# Designing a nanobody against nucleoid-associated protein JN11_02928

A glutamate surrounded by other acidic residues marks the binding site on JN11_02928, a nucleoid-associated protein from Bacteroidota. Its helix continues into a hydrophobic patch. All structures and binding effects here are computed rather than measured, so they may be mistaken.

Target: MFDKLMEAQQKAGEVKNRLDAITVTGTAEGGKITVTANGNKVVQSVTIEDAFFKDADKEELEELLAIAINKAMEQADNVSQSEMAAMTKEMFGGMGGLF

Starting nanobody: QVQLQESGGGLVQAGGSLRLSCAASGRLNLHNRYGWYRQAPGKERELVATIRSSGNANYADSVRGRFTIARDNAKNTVYLQMNSLNPEDTAVYYCNARILTLQTGKEEDYWGQGTQVTVSS

Co-folded model of the target and the binder:
């Protein structure tokens, strides 16, 4: 089991590197607010449509930003789960025959 | 699950005033935002004014200084006082209630059926 622990640590590092390269998106206000992040939940950009920004109420903008960010974080969790599941399947030999 | 009913529209001469009301019922929370929007024939619906539960109001440039939005939280009612009306204010006016839920990321917009405002010269 020690060999599987070492392999798991190495594969986890590889998954982290892959997640760094994956971009996920969260939106609010019908796409007028867009947040991009990577699979490790590092925010890469925040974009607000100029016309919406000009007329936006500050408090509403803050709430919509939080919504867009949280949606991006949920997408990052989804891709992280998919990558971890794929790693587990690869390590254990496609264990549809899990013991 | 929110119902909105506008009232107070009608025909008015330029320079006159109207007060629109919107009664809200159904599933509201304390953090909802009300808004008034309008749509003239052949134009896109545009924002007129918003008001948050805090009482903070925002106005489109075209109505600032002439229109006042207010809310009565006890009655779940939002108002638009429209003064110094001109023919360019002629439109169907729609009440909007917006509910944002941070925990779920839900963005809910509810609309009334609209009330006609016509400003004659």
């Amino acid at each position: 089991m020690f060999d599987k622990l070492m392999e798991a640590q190495q594969k986890a590092g590889e998954v982290k590197n892959r997640l760094d390269a994956i971009t996920v998106t969260g939106t609010a206000e019908g796409g007028k607010i867009t947040v991009t992040a990577n699979g490790n939940k590092v925010v890469q950009s925040v974009t607000i449509e100029d016309a919406f920004f000009k007329d936006a109420d500050k408090e509403e903008l803050e709430e919509l930003l939080a919504i867009a960010i949280n949606k991006a974080m949920e997408q990052a969790d989804n891709v992280s789960q998919s990558e971890m599941a794929a790693m587990t399947k690869e390590m254990f030999g496609g264990m549809g025959g899990l013991f | 699950q929110v119902q909105l009913q506008e009232s107070g529209g009608g025909l008015v001469q330029a320079g006159g005033s109207l007060r629109l009301s919107c009664a809200a019922s159904g599933r509201l929370n304390l953090h909802n935002r009300y808004g008034w929007y309008r749509q003239a024939p052949g134009k896109e619906r545009e924002l007129v004014a918003t008001i948050r539960s805090s009482g903070n109001a925002n106005y489109a440039d075209s109505v600032r200084g002439r229109f006042t939005i207010a809310r009565d939280n006890a009655k779940n009612t939002v108002y638009l006082q429209m003064n110094s009306l001109n023919p360019e204010d002629t439109a169907v006016y729609y009440c909007n209630a917006r509910i944002l839920t941070l925990q779920t990321g839900k963005e809910e917009d509810y609309w009334g059926q609209g009330t006609q405002v016509t400003v004659s010269s």

Numbering runs sequentially along each chain, not by an antibody scheme. That glutamate, target Glu60, forms salt bridges with the nanobody's Arg33 and Arg98, in binding loops CDR1 and CDR3. Arg52 in CDR2 pairs with neighboring target acids, while CDR3's Leu100 and Leu102 cover the patch at target Leu64 and Ile67. Each trial mutates the parent, the best nanobody so far.

Trial 1. What does Arg33Asn/Asn58Leu do? Prediction: it ranks far worse. The parent's Arg33 pairs with target Glu60, while Asn58 in CDR2 only grazes target Asp55 and Asp57. The variant cannot be placed reliably, and the lost charge is a plausible cause.

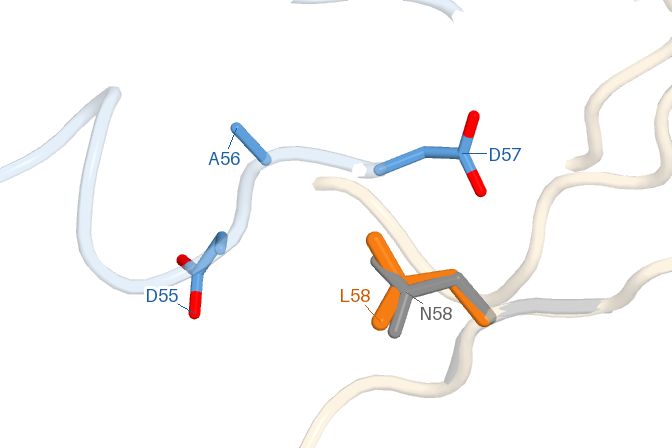
Asn58Leu on the parent's pose near target Asp55 and Asp57, with the old side chain gray, the new orange and the target blue. These views use one predicted model apiece and draw its polar contacts as dashes; the text goes by what most predictions agree on, which may be fewer bonds.

Trial 2. How does Asn58Lys/Gly105Gln/Glu107Val fare? Prediction: it is predicted to bind worse. In CDR3, Glu107 pairs with target Lys71 and hydrogen-bonds to target Glu29's backbone, which valine's side chain cannot do. Glutamine adds bulk near target Ile67. With the pose uncertain, no single mutation can be blamed.

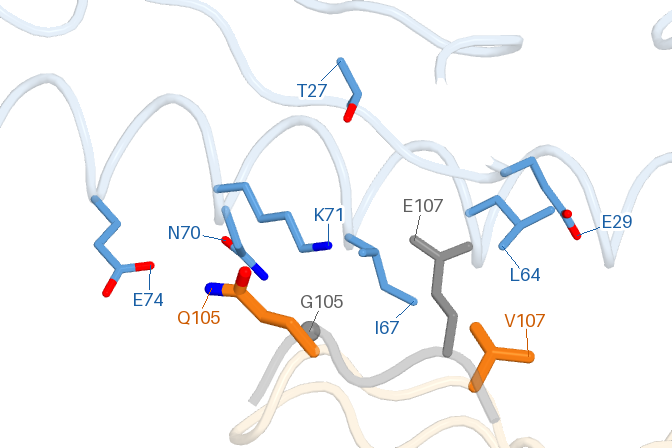
Glu107Val and Gly105Gln near target Glu29, Ile67 and Lys71.

Trial 3. What comes of Asn56Arg/Ala57Ile/Asn58Lys? Prediction: it ranks better and becomes the parent. These CDR2 asparagines hardly reach the target. Now Arg56 forms a salt bridge with target Glu59, Ser54 gains a hydrogen bond to that acid, and Lys58 bonds to target Asp55's backbone. Ile57 makes no lasting contact. Long, positive side chains seem to suit this acidic stretch.

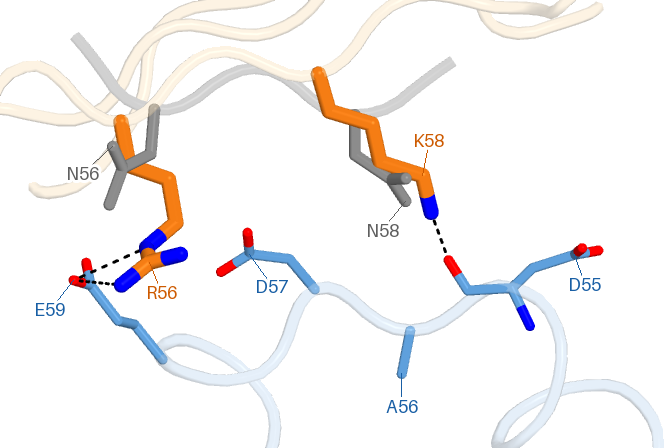
Asn58Lys and Asn56Arg beside target Asp55, Asp57 and Glu59.

Trial 4. What about Arg33Ala/Thr101Ile/Glu107Asn? Prediction: the modelled interaction gets much weaker. Arg33 and Glu107 give up the charges that pair with target Glu60 and Lys71, and no dependable pose emerges. Those losses probably outweigh replacing Thr101, which only brushes target Ile67.

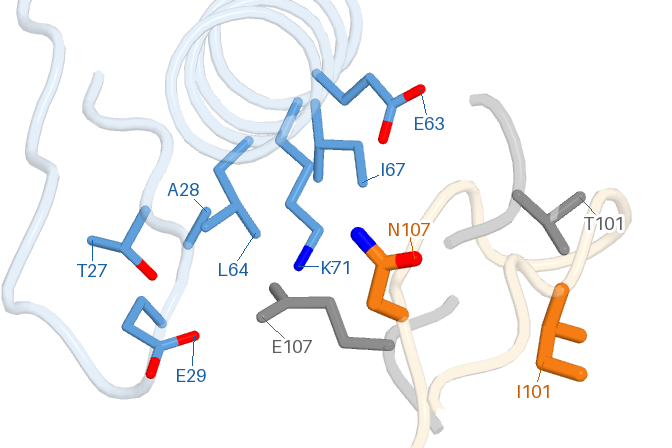
Glu107Asn and Thr101Ile on the parent's pose near target Glu29, Ile67 and Lys71.

Trial 5. How does Arg33His/Arg56Ile/Glu107Asp compare? Prediction: it ranks far worse, with an unresolved pose. Mostly neutral histidine and nonpolar isoleucine are unlikely to replace the arginine salt bridges to target Glu60 and Glu59. Aspartate stays negative but has less reach toward target Lys71.

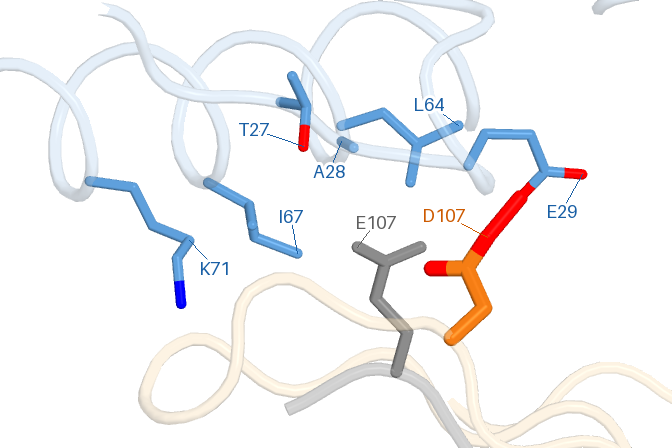
Glu107Asp near target Ala28, Glu29 and Lys71.

Trial 6. What happens with Arg52Lys/Arg56Lys/Glu107Phe? Prediction: expected affinity falls sharply. The lysines keep CDR2 positive opposite target Asp57, Glu59 and Glu63, but lack arginine's broad hydrogen-bonding head. Phenylalanine cannot form the salt bridge to target Lys71. Either difference could matter, as the new contacts are uncertain.

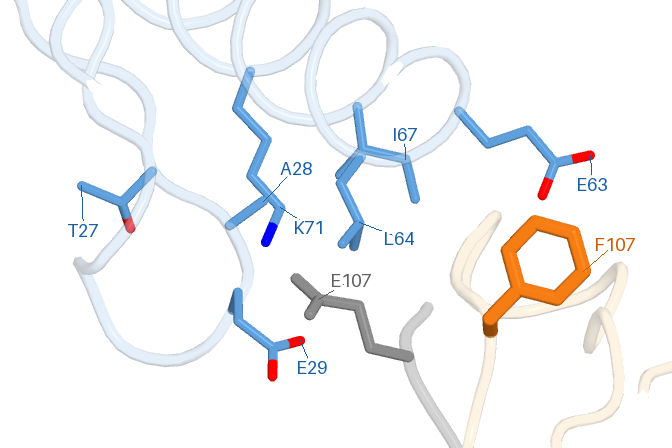
Glu107Phe on the parent's pose near target Glu29, Leu64 and Lys71.

Trial 7. Where does Ser54His/Arg98Lys/Gly105Glu land? Prediction: it is predicted to bind far worse, without a settled pose. The parent's Ser54 hydrogen-bonds to target Glu59, and Arg98 spans target Glu29 and Glu60. Lysine preserves the charge, so bulkier histidine or the added CDR3 acid may contribute.

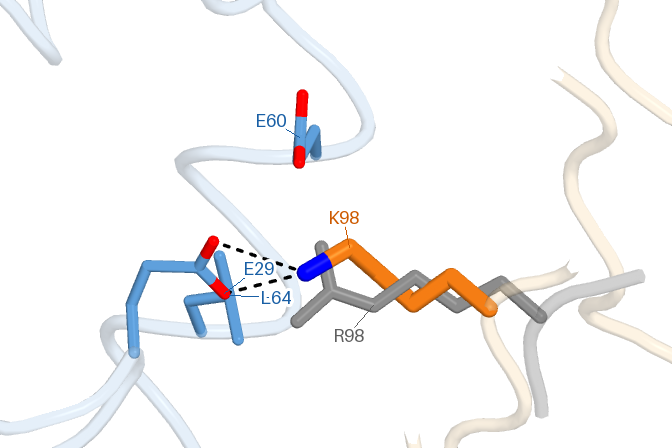
Arg98Lys near target Glu29, Glu60 and Leu64.

Trial 8. What does Asn32Pro/Arg52Lys/Leu102Ile do? Prediction: it ranks about the same, and the parent stays. Lys52 pairs with target Asp57 and Glu60, where arginine pairs with target Asp57, Glu59 and Glu63. Ile102 keeps target Glu63 and Ala66 but loses Ile67, and the nanobody's Ser54 loses its hydrogen bond. Position 32 remains without steady contact. Lysine at 52 appears tolerable in this combination.

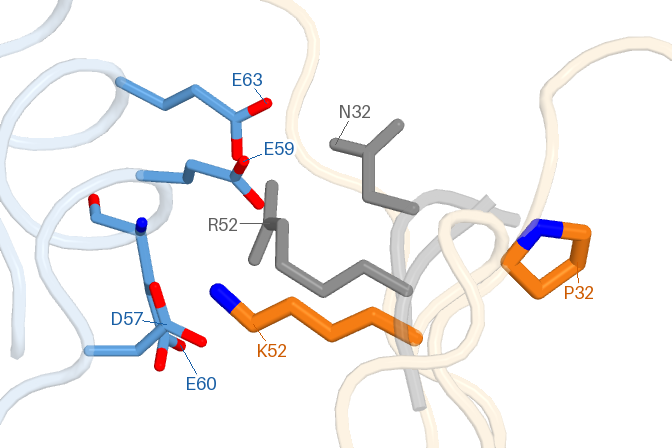
Arg52Lys and Asn32Pro with target Asp57, Glu59, Glu60 and Glu63.

Trial 9. How does Leu100Ile/Gly105Asn/Glu107Val fare? Prediction: the modelled interaction gets stronger, making this the parent. Ile100 keeps target Leu64 and trades target Ile67 for Glu60 and Glu63. Asn105 hydrogen-bonds to target Asn70, where glycine offers little. Val107 gives up its predecessor's polar bonds but removes a negative charge beside target Glu29, possibly easing repulsion. Elsewhere, Arg52 gains a salt bridge to target Glu60, and Lys58 loses its bond to target Asp55. Glu107Val also appears in trial 2, so the accompanying residues seem to matter.

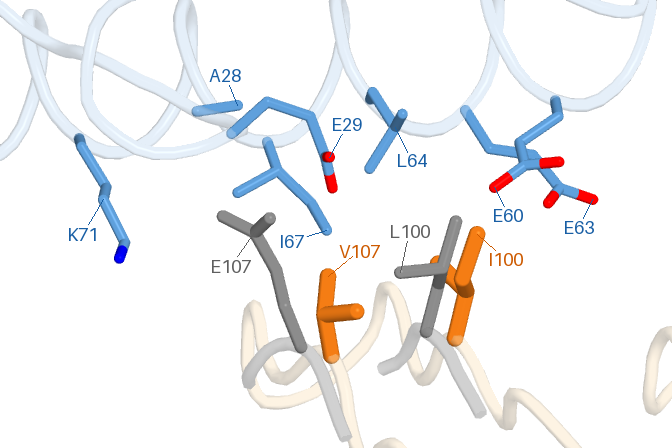
Glu107Val and Leu100Ile near target Glu29, Glu60, Leu64 and Ile67.

Trial 10. What about Ser54Asn/Lys58Asp/Lys106Tyr? Prediction: it ranks far worse and cannot be positioned with confidence. The parent's Lys58 now bonds to target Lys54's backbone and rests against target Asp55, which could repel an aspartate. Ser54's bond to target Glu59 is also at risk, while Lys106 is peripheral.

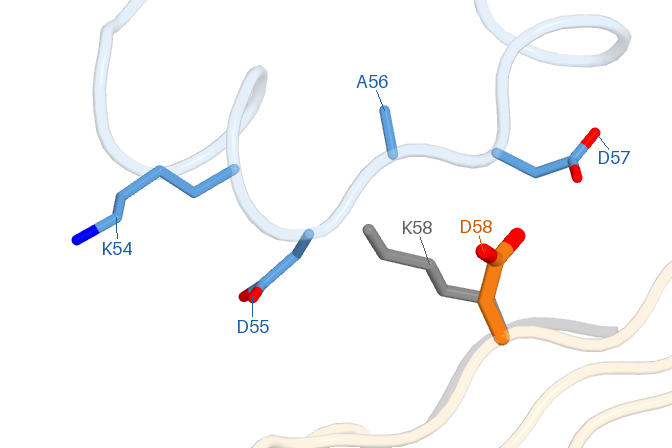
Lys58Asp on the parent's pose near target Lys54, Asp55 and Asp57.

Trial 11. What comes of Arg56Ala/Arg98Leu/Leu102Tyr? Prediction: computed affinity falls steeply. Neutral replacements cannot keep Arg56's current salt bridge to target Asp57 or Arg98's to target Glu29 and Glu60. Tyrosine might also crowd target Glu63 and Ile67, though no reliable pose shows this.

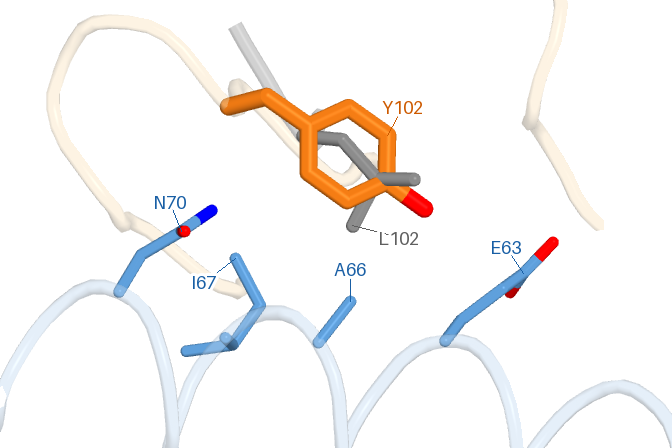
Leu102Tyr near target Glu63, Ala66 and Ile67.

Trial 12. How does Arg56Gly/Ile100Phe/Leu102Val compare? Prediction: it is predicted to bind much worse. Glycine removes the salt bridge to target Asp57. Ile100 and Leu102 lie against the target helix, where a large ring and a shorter branch may fit poorly. The variant's placement is unclear.

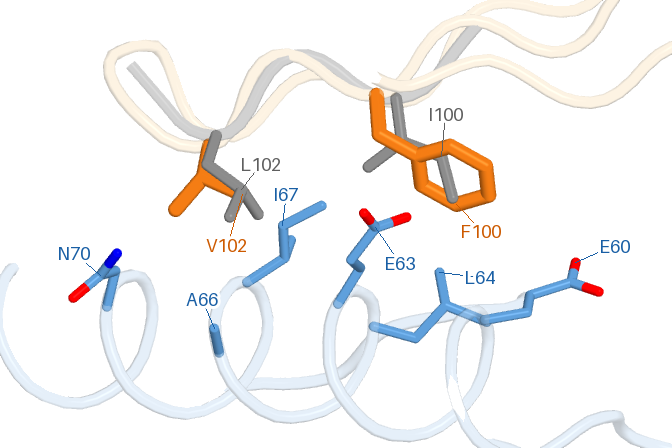
Ile100Phe and Leu102Val along target Glu63, Leu64 and Ile67.

Trial 13. What happens with Arg98Glu/Ile100Val/Lys106Ala? Prediction: the modelled interaction gets far weaker, leaving no trustworthy pose. Glu98 would face target Glu29 and Glu60, likely turning attraction into repulsion. Valine also offers less surface to target Leu64, and alanine removes another positive charge.

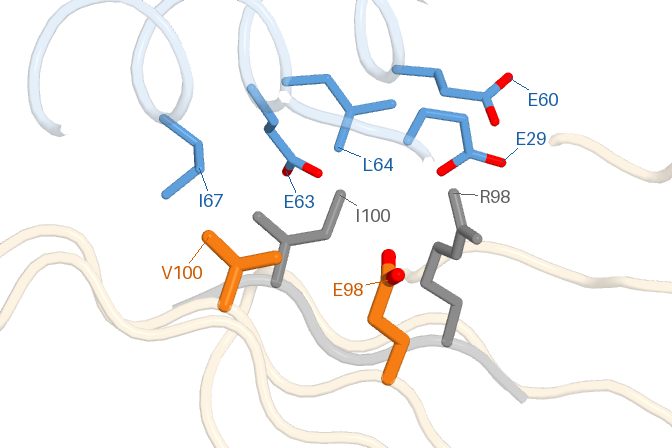
Ile100Val and Arg98Glu near target Glu29, Glu60 and Leu64.

Trial 14. Where does His31Phe/Thr101Asp land? Prediction: it ranks better and becomes the parent. Neither position 31 in CDR1 nor 101 in CDR3 touches the target steadily, before or after. The contacts do not explain this gain.

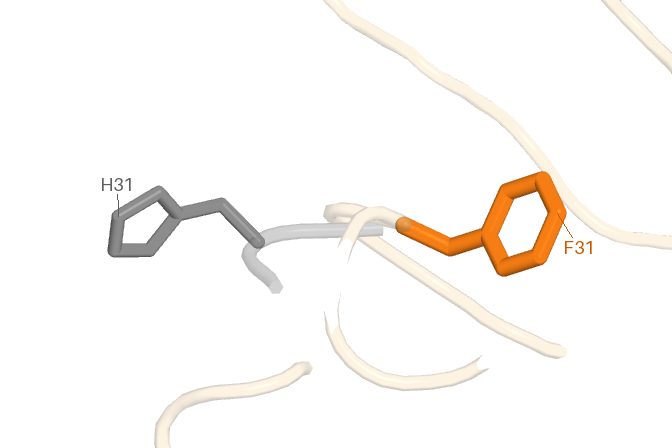
His31Phe, with the old nanobody overlaid on the new pose and no target residue near enough to draw.

Trial 15. What does Arg98Lys/Leu102Val do? Prediction: expected affinity falls. Lys98 retains the salt bridges to target Glu29 and Glu60, but Val102 loses target Ile67, and Arg52 no longer pairs with target Glu60. Reduced hydrophobic packing is a reasonable explanation, although the lysine may contribute.

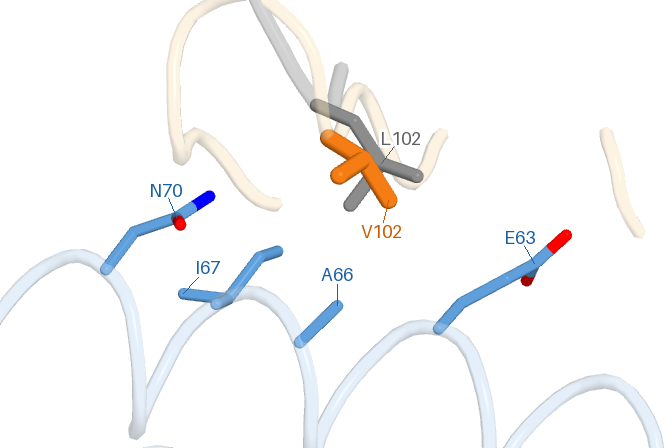
Leu102Val near target Glu63, Ala66 and Ile67.

Trial 16. How does Asn32Ser/Arg52Glu/Leu102Lys fare? Prediction: it ranks far worse, with no clear binding position. The parent's Arg52 pairs with target Asp57, Glu59, Glu60 and Glu63, a cluster likely to repel glutamate. Lys102 would bring charge against hydrophobic target Ile67. Asn32 only skims target Glu63.

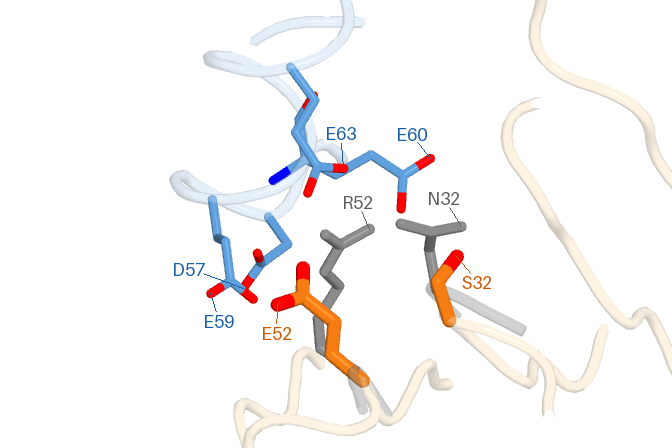
Arg52Glu and Asn32Ser on the parent's pose near target Asp57, Glu59, Glu60 and Glu63.

Trial 17. What about Arg33Phe/Arg52Tyr/Arg98Glu? Prediction: it is predicted to bind far worse, and its pose is undetermined. Each replaced arginine pairs with target Glu60. Aromatic rings cannot supply those salt bridges, and glutamate probably adds repulsion.

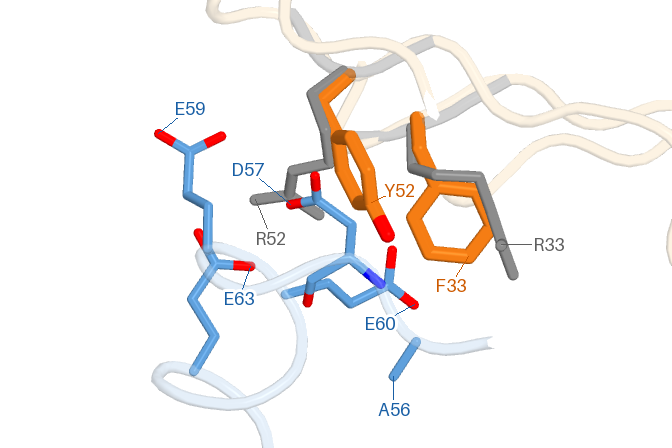
Arg52Tyr and Arg33Phe on the parent's pose near target Asp57, Glu60 and Glu63.

The best design comes from trial 14 and also carries the mutations of trials 3 and 9. It ranks far better than the start, with a confidently predicted interface.

Final nanobody: QVQLQESGGGLVQAGGSLRLSCAASGRLNLFNRYGWYRQAPGKERELVATIRSSGRIKYADSVRGRFTIARDNAKNTVYLQMNSLNPEDTAVYYCNARIIDLQTNKVEDYWGQGTQVTVSS

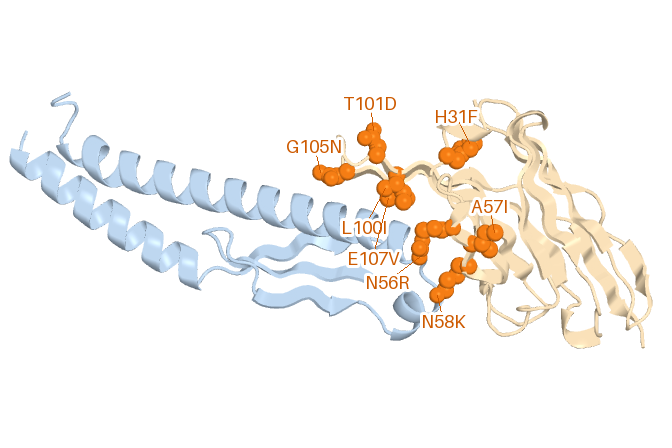
The final complex, with the target pale blue, the nanobody pale orange and side chains changed from the start as orange spheres.

## What this target wants

The predictions favor positive side chains facing the acidic cluster. The nanobody's Arg33, Arg52 and Arg98 converge on target Glu60, while its Ser54, Arg56 and Lys58 engage the target from Lys54 to Glu59. The framework adds Leu47 against target Asp55 and Asp61 paired with target Lys54.

Along the helix, they favor medium-sized aliphatic residues, Ile100 and Leu102, against target Leu64 and Ile67. Polar Asn105 hydrogen-bonds to target Asn70 and Glu74, and neutral valine is acceptable at 107 in this setting.

They disfavor acids at nanobody positions 52, 58 and 98, loss of positive charge at 33, 56 or 98, and aromatic or shorter side chains at 100 and 102. Because every trial combines mutations, these preferences are inferred from combinations rather than isolated effects.